The target was an acylphosphatase from Bacteroidales: MKSVAITVKGRVQGVGYRFFILRHAKELGVKGFVKNLTNGDVYIEATGTPEQIDTLVKHCWSGPISSIVKEVIVEDSPNAHSSLFAIIS

The starting binder was an antibody Fv: VH: QVQLVQSGAEVKKPGASVKVSCKASGYTFTNYYINWVRQAPGQGLEWMGDINLSSGKTQYDKKFQGRVTMTRDTSISTAYMELSRLRSDDTAVYYCARDKRQLYSPAQIDVWGQGTTVTVSS VL: DIQMTQSPSFLSASVGDRVTITCRASQGVNRMVAWYQQKPEKAPKRLIYAAINLSSGVPSRFSGSGSGTEFTLTISSLQPEDFATYYCQQNWGTPLTFGQGTKLEIK

The site comprised a target helix running through Lys58, His59, Trp61 and Ser62, the following loop, a strand from Ile68 to Asp76, and nearby Lys2 and Val4. Binder residues are marked HC (heavy chain) or LC (light chain) and numbered sequentially along each chain. All structures and outcomes came from computation, and none was measured in the laboratory.

## Round 1: LC Arg31

Changing LC Arg31 to Gln in CDR-L1 was predicted to be strongly deleterious. The arginine had packed against target Ser62 and hydrogen-bonded to the backbone of Ser62, Pro64, Ile65 and Ser67, whereas the variant could not be placed reliably. Glutamine, shorter and neutral, probably could not engage so much of the loop.

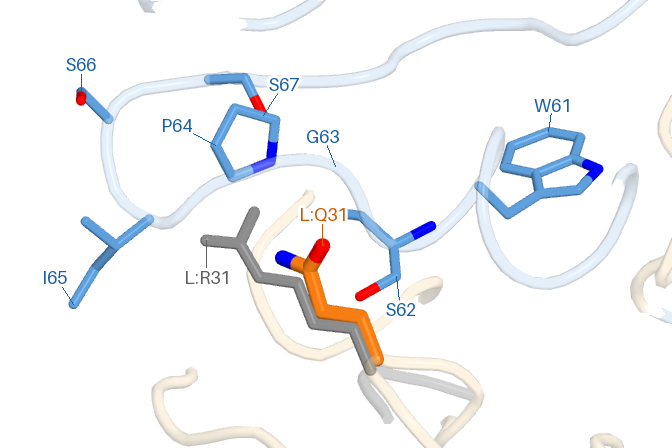
LC Arg31 to Gln, overlaid on the earlier pose, with the old side chain gray, the new one orange and target Trp61 through Ser67 blue. Dashes in these pictures mark polar contacts in a single prediction; some don't hold up in repeat predictions, and the text doesn't count them.

## Round 2: LC Tyr49

The framework substitution LC Tyr49 to Pro was far inferior by the score. Tyrosine had only grazed target Trp61 and Lys70, yet no dependable binding mode emerged with proline. Such light contacts hardly explained the loss; proline may have distorted the backbone leading into CDR-L2.

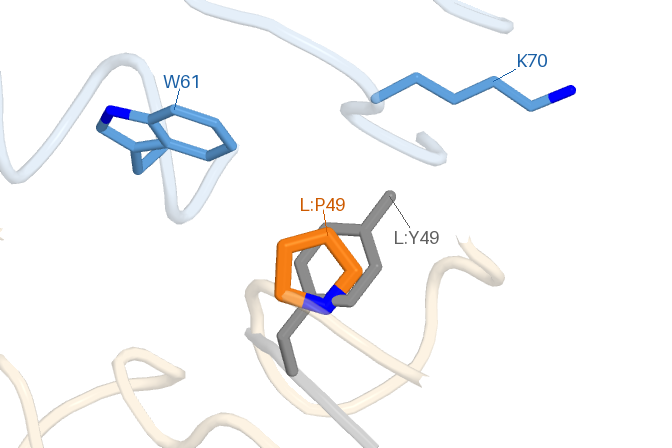
LC Tyr49 to Pro, with target Trp61 and Lys70.

## Round 3: LC Ile52

In CDR-L2, LC Ile52 to Glu was computed to be highly unfavorable. Isoleucine had lightly touched target Ser67 and Ile68, and the variant's placement was uncertain. A charge beside the nonpolar target Ile68 may have been costly.

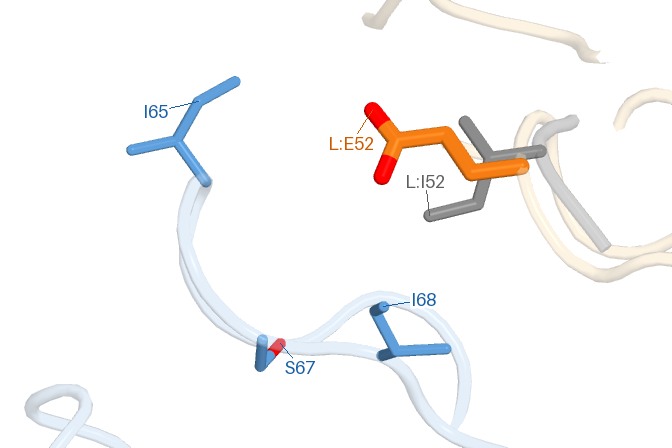
LC Ile52 to Glu, with target Ile65, Ser67 and Ile68.

## Round 4: LC Asn30

LC Asn30 to Leu in CDR-L1 was far superior by the score, and this variant replaced the start as the current lead. Asparagine had hydrogen-bonded to target His59 and rested against Ser62; leucine lay against target Lys58 and His59. Covering the lysine's hydrocarbon stem and the histidine ring was apparently worth more than the hydrogen bond.

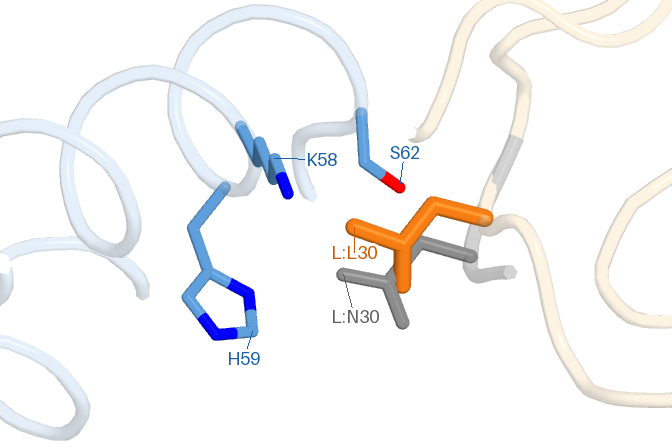
LC Asn30 to Leu, with target Lys58, His59 and Ser62.

## Round 5: LC Arg31 and Tyr49

Together, LC Arg31 to Gln and LC Tyr49 to Asp were predicted to be severely deleterious. In the current lead, the arginine held the target loop, while the tyrosine met target Trp61 and hydrogen-bonded to the Lys70 backbone. The variant gave no trustworthy complex, and this round could not apportion the loss.

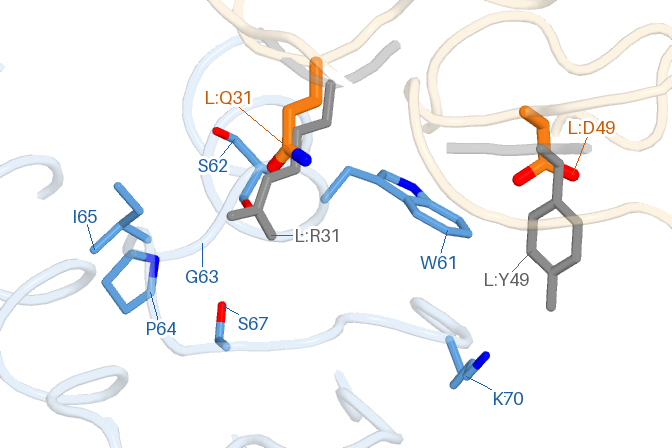
LC Arg31 to Gln and LC Tyr49 to Asp, with target Trp61 through Ile65, Ser67 and Lys70.

## Round 6: HC Ser105 and LC Trp92

Pairing HC Ser105 to Gln in CDR-H3 with LC Trp92 to Tyr in CDR-L3 was computed to be favorable, and both were carried forward. Serine had scarcely reached target Val57 and Val74, but the longer glutamine hydrogen-bonded to target Trp61 and the Val72 backbone. HC Tyr104 also gained contact with target Val74. LC Tyr92 preserved the tryptophan's packing and backbone hydrogen bond with target Lys58. The new bonds offered a plausible explanation, although neither substitution was tested alone.

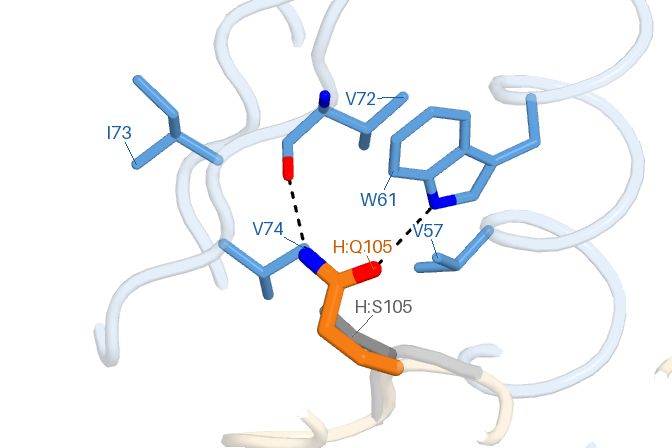
HC Ser105 to Gln, with target Val57, Trp61 and Val72 through Val74.

## Round 7: LC Tyr49

On its own, LC Tyr49 to Asp was far inferior to the current lead by the score. The hydrogen bond to the target Lys70 backbone disappeared, and aspartate, probably too short, made no lasting contact. Elsewhere, HC Tyr104 lost target Lys2, and a new bond from LC Arg31 to the target Pro64 backbone did not compensate.

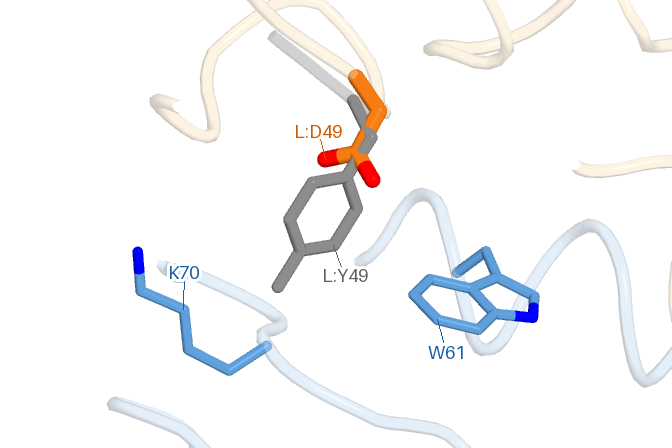
LC Tyr49 to Asp, with target Trp61 and Lys70.

## Round 8: HC Gln108

HC Gln108 to Leu in CDR-H3 was predicted to be neutral and was not kept. Both side chains leaned on target Trp61, suggesting that the amide was dispensable. Meanwhile, HC Tyr104 traded target Val74 for Asp54, and LC Leu30 lost a contact with target Ser62.

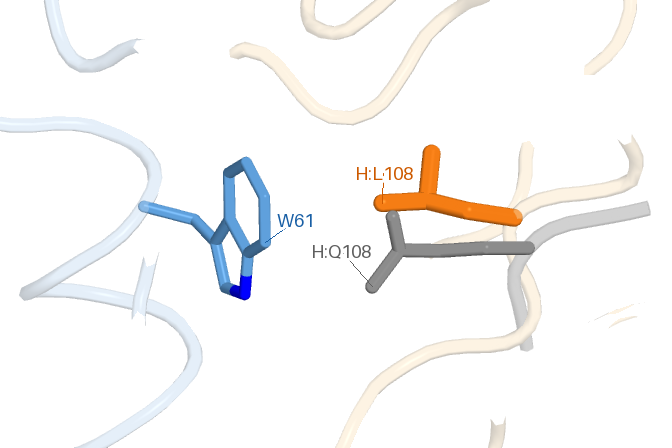
HC Gln108 to Leu, with target Trp61.

## Round 9: HC Gln105 and LC Leu30

The combination of HC Gln105 to Ser and LC Leu30 to Gly was computed to be unfavorable. Serine gave up the bonds to target Trp61 and Val72, and glycine left only a faint touch on target Ser62 where leucine had covered Lys58, His59 and Ser62. HC Leu103 lost target Glu75 and HC Tyr104 lost target Val74, though the LC Arg31 backbone gained a bond to target Ser62. Either shortened residue could have contributed.

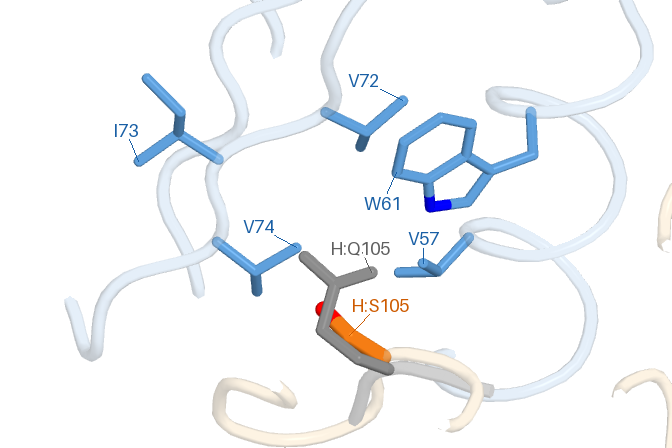
HC Gln105 to Ser, with target Val57, Trp61 and Val72 through Val74.

## Round 10: LC Ile52

Applied to the current lead, LC Ile52 to Glu was inferior by the score, though less drastically than in round 3. Isoleucine now sat against target Ile68, whereas glutamate merely brushed Ser67 and Ile68, consistent with the loss of a hydrophobic contact.

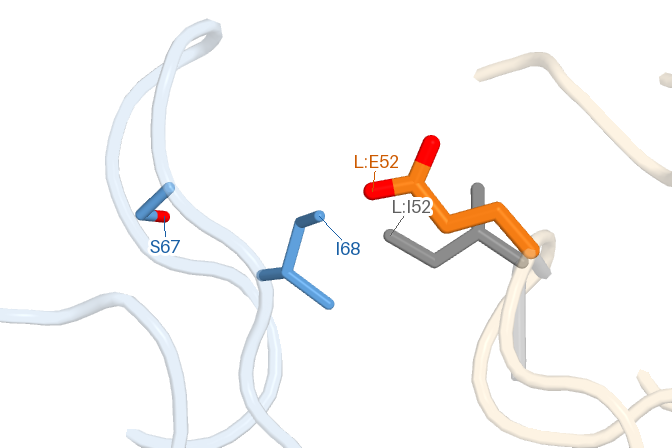
LC Ile52 to Glu, with target Ser67 and Ile68.

## Round 11: HC Leu103

In CDR-H3, HC Leu103 to Lys was about equal by the score, so leucine stayed. It had lain across target Val74, Glu75 and Asp76, while lysine packed against Asp76 alone and formed a salt bridge with it. The charge pair seemingly just offset the lost packing.

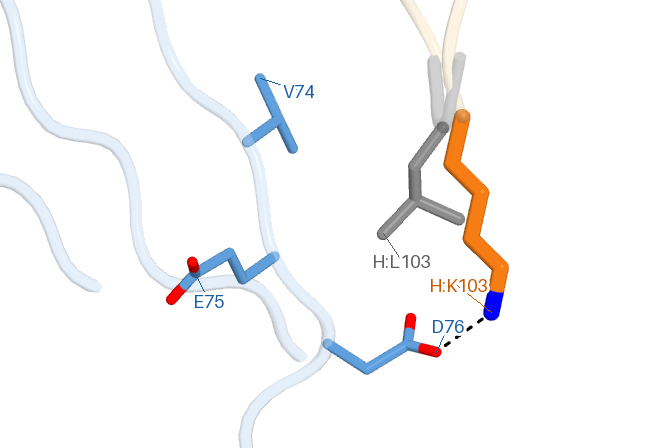
HC Leu103 to Lys, with target Val74, Glu75 and Asp76.

## Round 12: LC Met32

LC Met32 to Leu in CDR-L1 was predicted to be beneficial and joined the current lead. Methionine had contacted target Lys58 in the preceding lead, whereas leucine reached both Lys58 and Trp61. Its branched side chain probably fitted this face of the helix more closely.

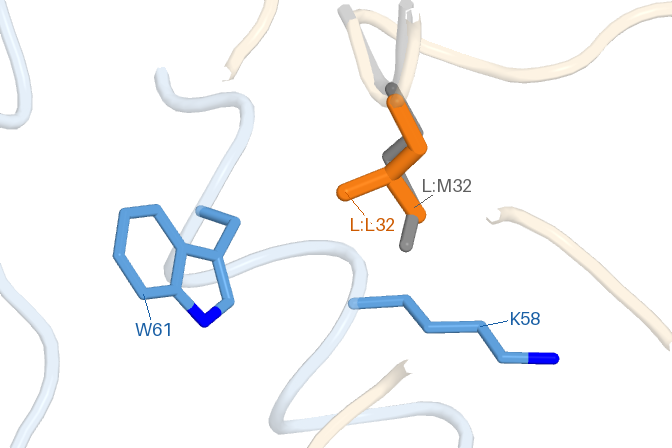
LC Met32 to Leu, with target Lys58 and Trp61.

## Round 13: HC Gln105

Changing HC Gln105 to Leu was computed to be unfavorable. Hydrogen bonds to target Trp61 and the Val72 backbone gave way to nonpolar contact with target Val72 and Val74. Alongside the serine variants, this suggested that the position needed both reach and a polar tip.

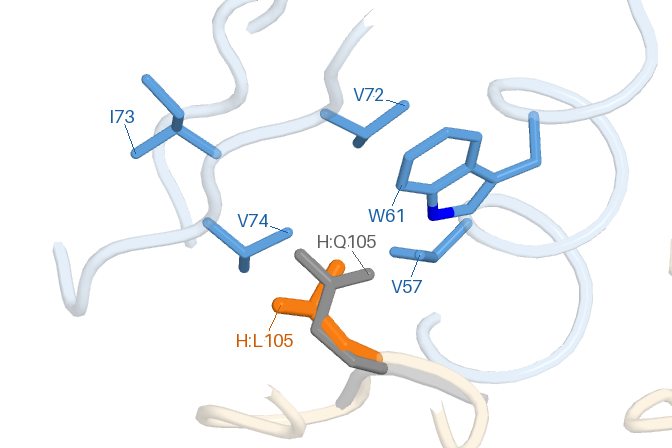
HC Gln105 to Leu, with target Val57, Trp61 and Val72 through Val74.

## Round 14: HC Gln108

The prediction for HC Gln108 to Ile was neutral, and glutamine was retained. Isoleucine maintained the contact with target Trp61, while HC Tyr104 lost target Lys2. As with leucine, a side chain of similar bulk appeared sufficient.

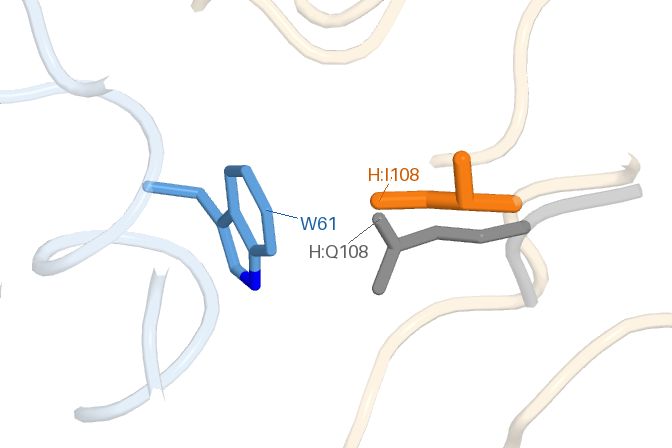
HC Gln108 to Ile, with target Trp61.

## Round 15: LC Asn53

LC Asn53 to Asp in CDR-L2 was predicted to be deleterious. Asparagine had hydrogen-bonded to the target Val69 backbone; aspartate instead packed against target Lys70 and formed a salt bridge. A carboxylate cannot donate a hydrogen bond, and pairing with a flexible lysine was presumably a poor exchange.

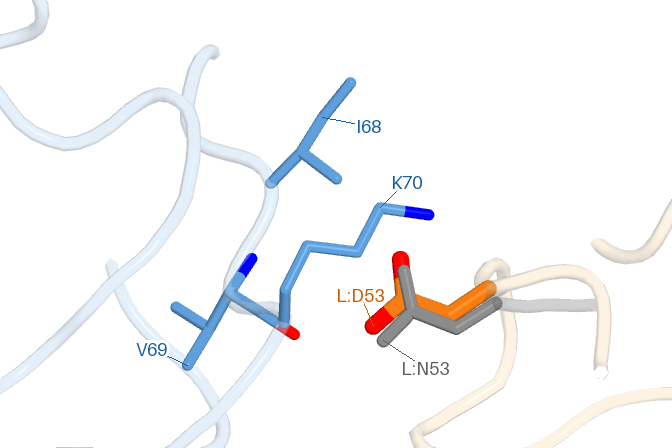
LC Asn53 to Asp, with target Ile68, Val69 and Lys70.

## The final design

The best design, from round 12, carried LC Asn30 to Leu, LC Met32 to Leu, LC Trp92 to Tyr and HC Ser105 to Gln. It was far superior to the start by the score, with a confidently predicted interface.

Its sequence was: VH: QVQLVQSGAEVKKPGASVKVSCKASGYTFTNYYINWVRQAPGQGLEWMGDINLSSGKTQYDKKFQGRVTMTRDTSISTAYMELSRLRSDDTAVYYCARDKRQLYQPAQIDVWGQGTTVTVSS VL: DIQMTQSPSFLSASVGDRVTITCRASQGVLRLVAWYQQKPEKAPKRLIYAAINLSSGVPSRFSGSGSGTEFTLTISSLQPEDFATYYCQQNYGTPLTFGQGTKLEIK

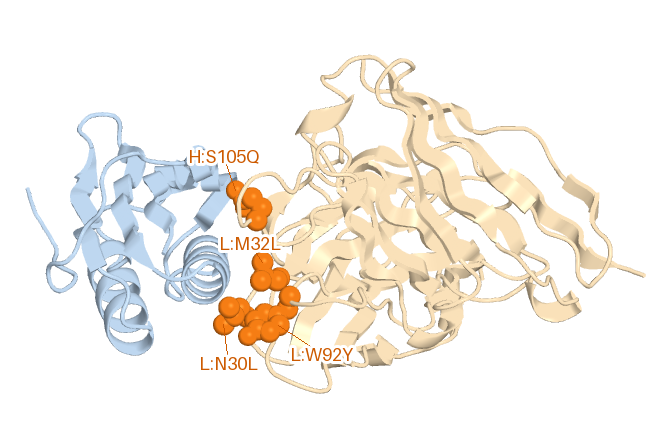
The final complex, with the target pale blue, the binder pale orange and side chains that differ from the start as orange spheres.

## What the target wanted

Along the target helix, the predictions favored leucines at LC 30 and 32, covering Lys58, His59 and Trp61. Along the target loop and strand, they favored hydrogen bonds to the backbone from LC Arg31, LC Tyr49, LC Asn53 and HC Gln105, with nonpolar LC Ile52 beside target Ile68. HC Tyr104 covered the patch around target Val4 and Ile53 but was never varied. HC 103 tolerated lysine, and HC 108 accepted leucine or isoleucine.

The predictions argued against acidic residues at LC 49, 52 and 53, proline at LC 49, and glutamine at LC 31. They also disfavored trading a hydrogen bond to the target backbone for nonpolar packing or a salt bridge.